The target was a 4'-phosphopantetheinyl transferase superfamily protein from Streptomycetaceae.

Target sequence: MGFAAASVHEGPPVAVTEEERRLARTMPQPRRADFLIGRSALHRAVRAAGTSAGAVLCDGPRPRLPEELSASISHSRGVAVAVAGPADRFPALGVDLELGELPVRAAHLVLREPEQPLLGPPRTAASRLLTLYSAKEAAFKALSPLIGADLRGLRDLRLTPDGTGFLAAATGHPEPYVRVSVRHLPQGGVLCWALLSD

Starting nanobody, numbered sequentially along the chain: EVQLVESGGGTVQPGGSLRLSCEVSGTDFSKLIKGWDRQAPGKQRELVATIYKDGSIQYADSVKGRFAISRDKDKNTVYLEMNNLKPEDTAVYYCDVVSKSVWGPGLTASWGQGTQVTVSS

Predicted starting complex, target first:
Amino acid sequence: MGFAAASVHEGPPVAVTEEERRLARTMPQPRRADFLIGRSALHRAVRAAGTSAGAVLCDGPRPRLPEELSASISHSRGVAVAVAGPADRFPALGVDLELGELPVRAAHLVLREPEQPLLGPPRTAASRLLTLYSAKEAAFKALSPLIGADLRGLRDLRLTPDGTGFLAAATGHPEPYVRVSVRHLPQGGVLCWALLSD
Amino acid sequence: EVQLVESGGGTVQPGGSLRLSCEVSGTDFSKLIKGWDRQAPGKQRELVATIYKDGSIQYADSVKGRFAISRDKDKNTVYLEMNNLKPEDTAVYYCDVVSKSVWGPGLTASWGQGTQVTVSS
Repeated sequence: MGFAAASVHEGPPVAVTEEERRLARTMPQPRRADFLIGRSALHRAVRAAGTSAGAVLCDGPRPRLPEELSASISHSRGVAVAVAGPADRFPALGVDLELGELPVRAAHLVLREPEQPLLGPPRTAASRLLTLYSAKEAAFKALSPLIGADLRGLRDLRLTPDGTGFLAAATGHPEPYVRVSVRHLPQGGVLCWALLSD
Repeated sequence: EVQLVESGGGTVQPGGSLRLSCEVSGTDFSKLIKGWDRQAPGKQRELVATIYKDGSIQYADSVKGRFAISRDKDKNTVYLEMNNLKPEDTAVYYCDVVSKSVWGPGLTASWGQGTQVTVSS
């Protein structure tokens, strides 16, 4: 599995294909910049995984990936991250980067009632909500291709604490589940990634 | 682009009242969860009041009975009426809105710049 990042502050993106540059030119800012750093991060992650890919265009809001490739991209505040690997080794991948903030009142859009205790005391609830949100975003991206239409939103996932991270599965489905890793960033924010659990 | 413009802050004596306003543009107001947070110097941001899409309301215990949140969808505006103000209500008050993303599981959140409320003893 390869992991990489790219930023708007690195200058012109060099890891993207001409077809991807052409597609980007049809987009308004800031969407164009986000697309280019996202594809740059993706190609870097694919190369870090020991392979390469042609142009990765769009399938609605998602990247159109070749069948042999599993990957996930996330953007936040001018930074993109990507994870990638062979689909036969990594049938479910998800990544989420959150460099911003999420108001505590968003909790009911993210958490089901049994999960409300995961927020902990009010003093730290906003920071914990951002982590839970990012974990569910990563898990959603990993599980959505496997579960399909039954997984419609973050409240369709359940999280169970597991070490410093979580196990995640769709509600009403004991399997499949993913293991979500959490990294708190030194300058604030969180990075989460999800892999299918063995 | 979603924008929030807050107004109505200021300085009052204990027992006084203020009305905060937050005008929201660039989005479908009816689809938003709307609310007010506050942050006192040296303290973490705390939830004050929330109004949900279905009209249900939630308040922090410390403000129940004294504060009232409301909305006017014709003006795309969220209000916080603050009565019987106490020195401990001194803080920067932030309006914020949240909705679900149209295309995926994510959320869209936006905040105002904050407005200072000072209750001088």

All structures and binding outcomes described here were computed, not measured.

The first mutant combined P105→A and L107→F in the binder's CDR3 and, according to the model, likely bound far more weakly than the starting design. P105 had rested against target F140 and L154, while L107 had contacted target L102, L109 and Y133 and made a backbone hydrogen bond to Y133. The mutant could not be placed reliably. Alanine may have covered too little of this hydrophobic surface, or phenylalanine may have crowded it.

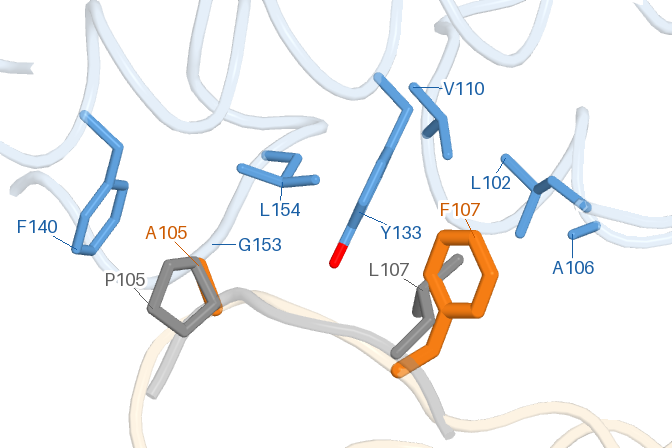
Binder P105→A and L107→F, with old side chains in gray, new ones in orange and target residues, including Y133, F140 and L154, in blue. Dashes in these pictures mark polar contacts in a single prediction; the description keeps to bonds found in a majority of the models.

In the presence of G35→Y in CDR1, predicted binding appeared greatly diminished. G35 had only grazed target R105, and the mutant had no reliable binding mode. Because the adjacent binder residues W36 and D37 held that arginine through a backbone hydrogen bond and a salt bridge, a large ring here probably intruded on its space.

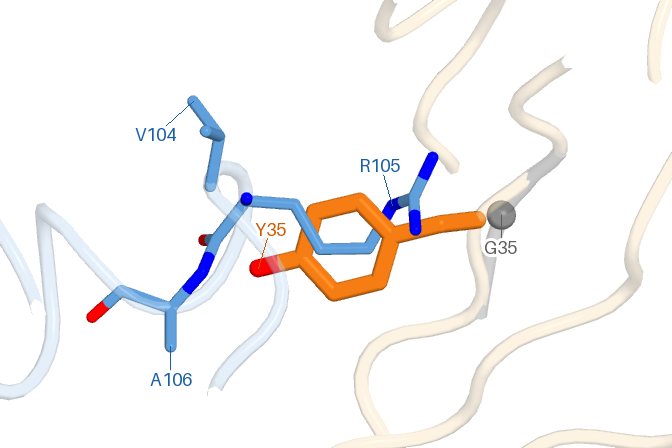
G35→Y laid onto the earlier design's pose, beside target V104, R105 and A106.

Pairing I33→F in CDR1 with D96→E in CDR3 seemed to hurt predicted binding severely. I33 had lain against target R105 and L109, and D96 had contacted target P103 and formed a salt bridge with R105. No trustworthy complex emerged. Glutamate kept the charge, so its extra length or the bulk of phenylalanine may have upset a close fit around the arginine.

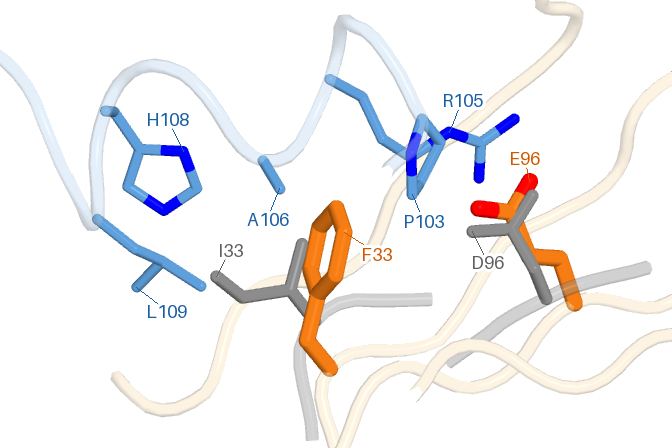
I33→F and D96→E with target P103, R105 and L109.

The model indicated that W103→G in CDR3 likely enhanced binding. The tryptophan had touched target P61, whereas glycine made no lasting contact, so the contacts did not explain the gain. Glycine may have let the loop settle more comfortably. This mutant replaced the starting design as the current lead.

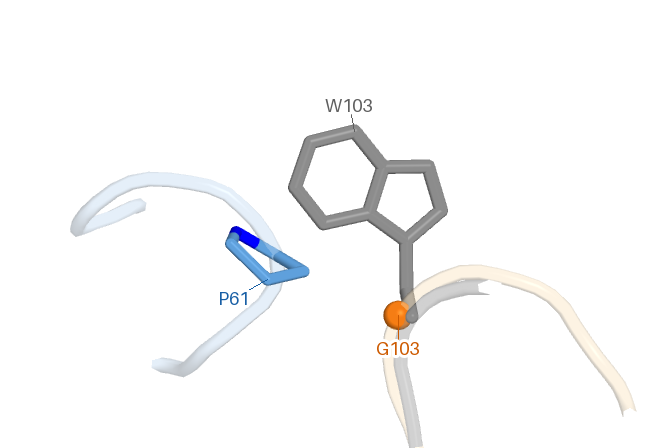
Binder W103→G near target P61.

With P105→T in CDR3, predicted binding appeared unaffected. Threonine kept proline's contacts with target F140 and L154, reached G153 and hydrogen-bonded to E137. The cost of stripping water from the polar groups may have offset the new bond, and the mutation was not retained.

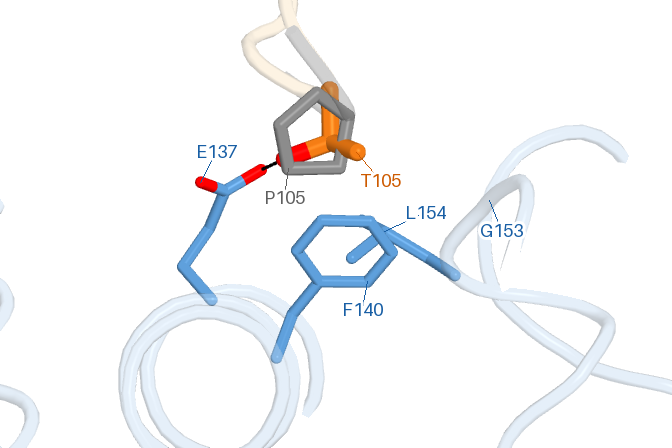
P105→T with target E137, F140, G153 and L154.

The S99→L change in CDR3 seemed to hurt modelled binding. Serine had brushed target L109, and leucine made no persistent contact. The added hydrophobic surface thus found no partner, although so small a change in contacts did not account for the decline.

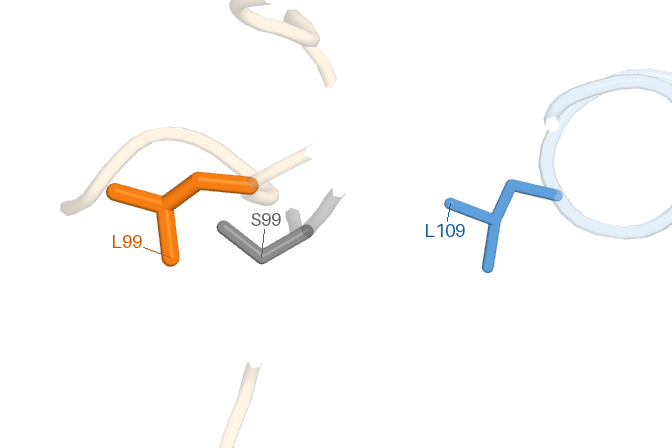
S99→L near target L109.

By the model's account, I57→L in CDR2 together with S101→I in CDR3 likely enhanced binding. Neither position consistently touched the target before or after mutation. An indirect effect on loop shape was possible, but the gain could not be assigned to either mutation. Both joined W103→G in the current lead.

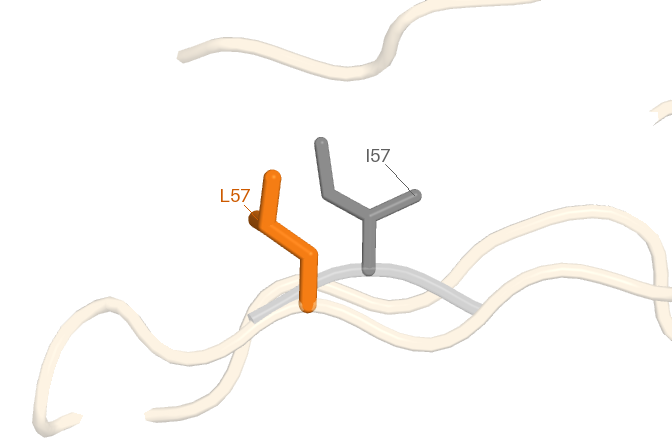
I57→L, with no target residue close enough to be drawn.

When P105→T was introduced into this new lead, computed binding appeared unchanged. Threonine again preserved the packing against target F140 and L154 and added the G153 contact and the E137 hydrogen bond. As before, the extra interactions brought no net benefit, and proline stayed.

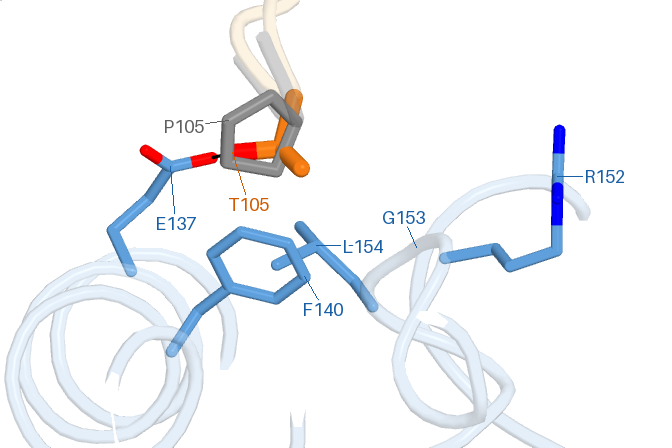
P105→T among target E137, F140, R152, G153 and L154.

The K34→S change in CDR1 seemed to do nothing to predicted binding. Lysine and serine each made only glancing contact with target R105, suggesting that neither the length nor the charge of the lysine mattered much here.

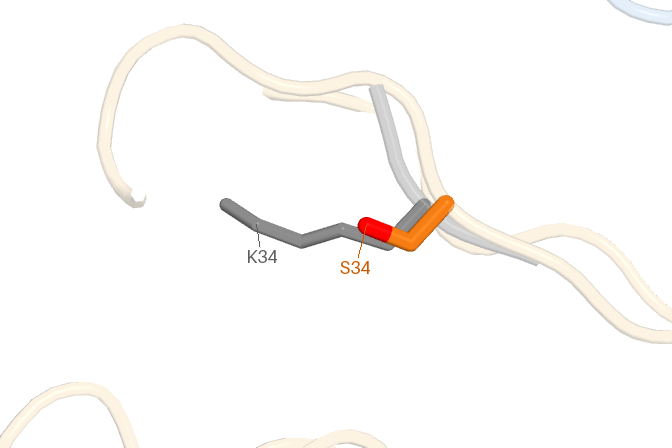
K34→S, with no target residue near enough to be shown.

According to the model, K100→Q in CDR3 likely had no effect on binding. Lysine had leaned on target L109, presumably through its aliphatic stem, while glutamine only skimmed it. That contact therefore seemed to contribute little, and the current lead was kept.

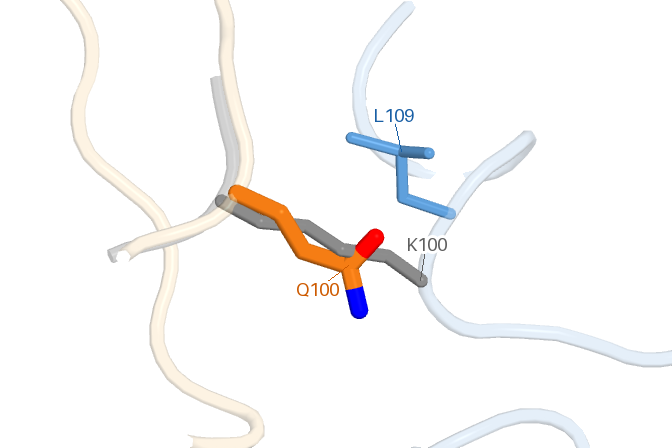
K100→Q beside target L109.

In the presence of V98→Y in CDR3, modelled binding appeared sharply diminished. Valine had fitted against target P103 and A106, and the mutant could not be positioned with confidence. These small target residues probably allowed a close approach that left no room for an aromatic ring.

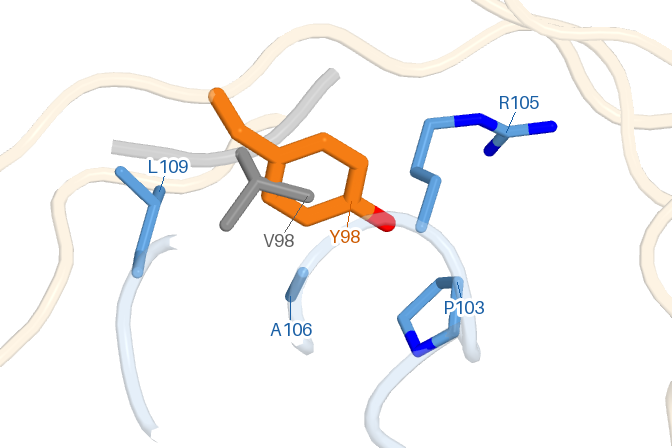
V98→Y with target P103, R105, A106 and L109.

The L107→N change in CDR3 seemed to hurt predicted binding badly. In the current lead, leucine nestled against target L109 and Y133, with a backbone hydrogen bond to Y133, but asparagine yielded no dependable complex. Since the two side chains are similar in size, the loss of hydrophobic character was a plausible cause.

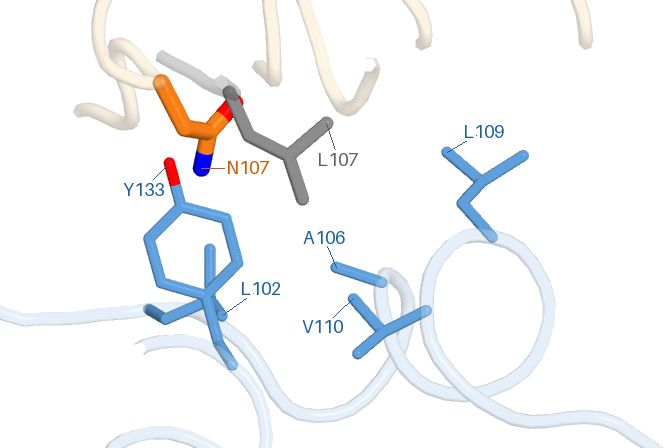
L107→N with target L102, L109, V110 and Y133.

The model suggested that Y52→L in CDR2 combined with P105→Y in CDR3 likely diminished binding greatly. Leucine retained the contact that Y52 had made with target H108. Y105 still met target F140 but exchanged L154 for R152. Elsewhere, binder Q58 gained a hydrogen bond to target H108, and binder V98 gained contact with target L109. These additions did not compensate for whatever was lost, perhaps the packing against L154 or the aromatic ring beside H108.

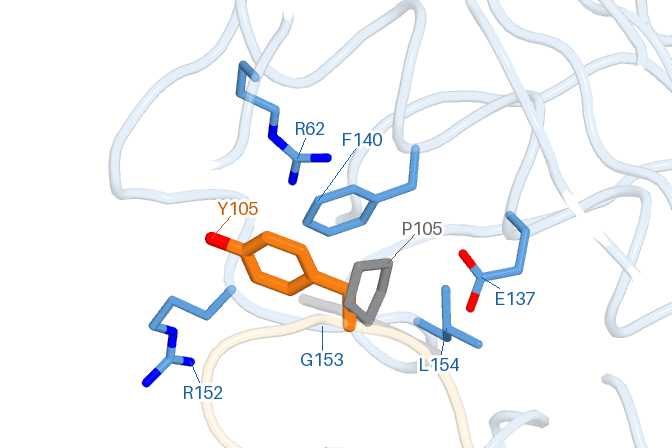
P105→Y with target F140, R152 and L154.

With S99→M in CDR3, predicted binding appeared unaffected. Methionine, like serine, lay just within reach of target L109. Size alone was therefore unlikely to explain the earlier leucine result. The flexible, unbranched methionine may have been easier to accommodate, although the two were tested in different leads.

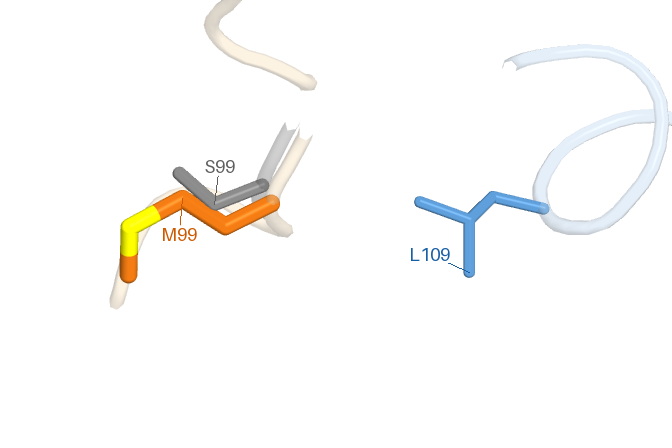
S99→M near target L109.

The G35→Y change, now made in the current lead, seemed to hurt computed binding severely. Glycine's marginal contact with target R105 again gave way to a complex that could not be modelled reliably. The mutations acquired elsewhere had evidently not relieved the presumed crowding.

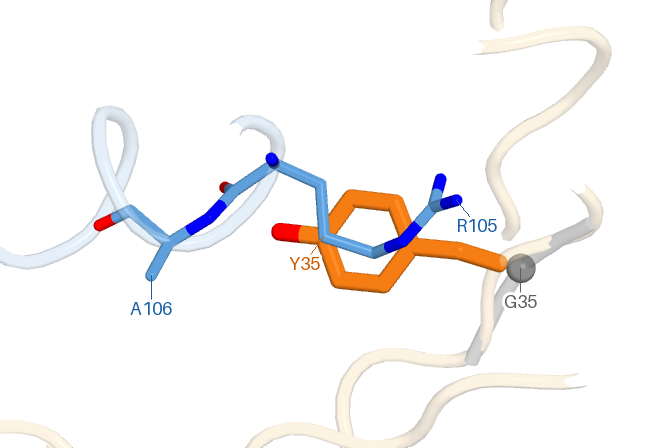
G35→Y laid onto the earlier design's pose, beside target R105 and A106.

Judging by the model, V98→W with L107→I in CDR3 likely weakened binding by a wide margin. V98 had contacted target P103 and A106, and L107 had contacted target L109 and Y133, whereas the mutant had no well-defined placement. Crowding by tryptophan would agree with the V98→Y result, but the different branching of isoleucine could also have contributed.

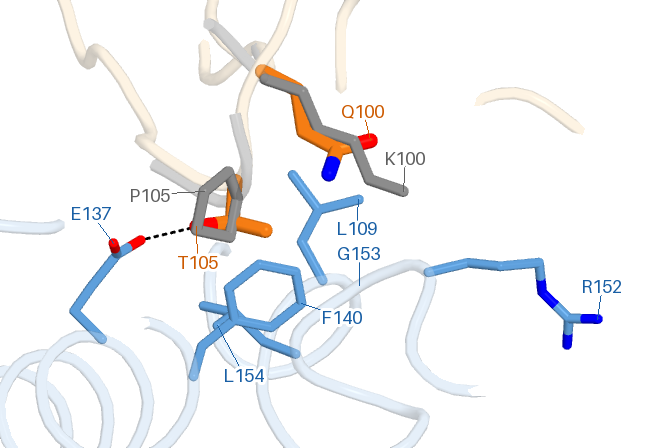
V98→W and L107→I with target P103, A106, L109 and Y133.

In the presence of both K100→Q and P105→T, predicted binding appeared unchanged. Glutamine loosened the contact with target L109, while threonine kept target F140 and L154 and added G153 and the hydrogen bond to E137. The two CDR3 mutations behaved together as they had separately.

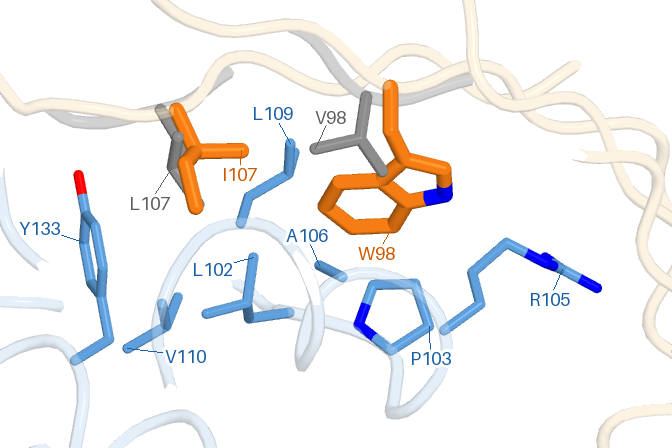
K100→Q and P105→T with target L109, E137, F140 and L154.

Combining K34→S with P105→T seemed to make no difference to modelled binding. Position 34 stayed at the fringe of target R105, and threonine again added target E137 and G153 to proline's partners. Binder K100 lost its packing against target L109, a further sign that this contact was dispensable. Neither mutation was retained.

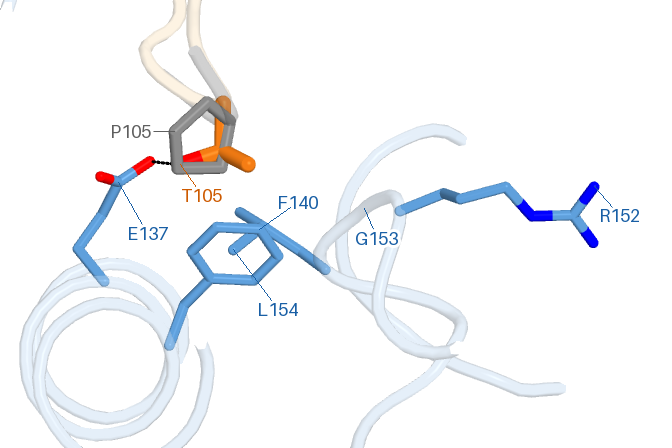
P105→T with target E137, F140, G153 and L154.

The best design overall carried I57→L, S101→I and W103→G. It was predicted to bind far better than the starting nanobody, with a confidently modelled interface.

Final sequence: EVQLVESGGGTVQPGGSLRLSCEVSGTDFSKLIKGWDRQAPGKQRELVATIYKDGSLQYADSVKGRFAISRDKDKNTVYLEMNNLKPEDTAVYYCDVVSKIVGGPGLTASWGQGTQVTVSS

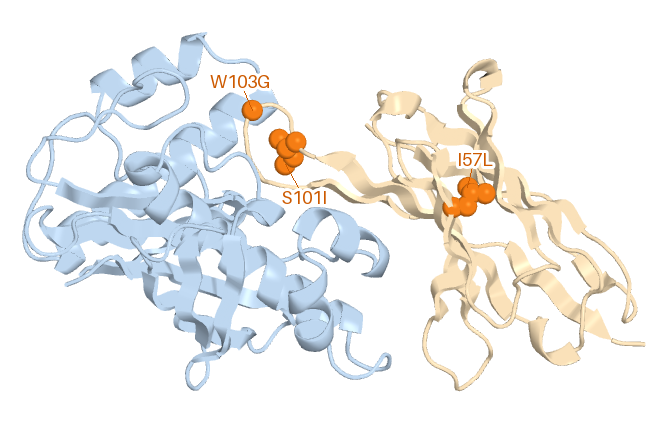
The final complex, with the target in pale blue, the binder in pale orange and the side chains that differ from the start as orange spheres.

Taken together, the predictions favored a binder that closely enclosed target R105. Binder D37 and D96 supplied short acidic side chains for salt bridges, T50 a hydrogen bond, W36 and A49 backbone hydrogen bonds, and I33 and L47 aliphatic packing. Around this center, the favored designs kept a compact hydrophobic V98 against target P103 and A106, and a leucine at binder position 107 against target L109 and Y133. Proline or threonine at binder position 105 served equally well against target F140 and L154, while binder G106 made a backbone hydrogen bond to target E137. The binder's aromatic Y52 and W111 covered target H108 and target E101 to P103, respectively, though neither was tested alone.

The predictions disfavored large aromatic residues at binder positions 35 and 98, polar asparagine at 107 and leucine at 99. They also disfavored the pairs I33→F with D96→E, P105→A with L107→F, and Y52→L with P105→Y. Extra contacts did not by themselves improve predicted binding. The gains came from leaving the core interface intact and changing loop positions that ended up with no stable contact with the target: glycine at 103, and leucine at 57 together with isoleucine at 101.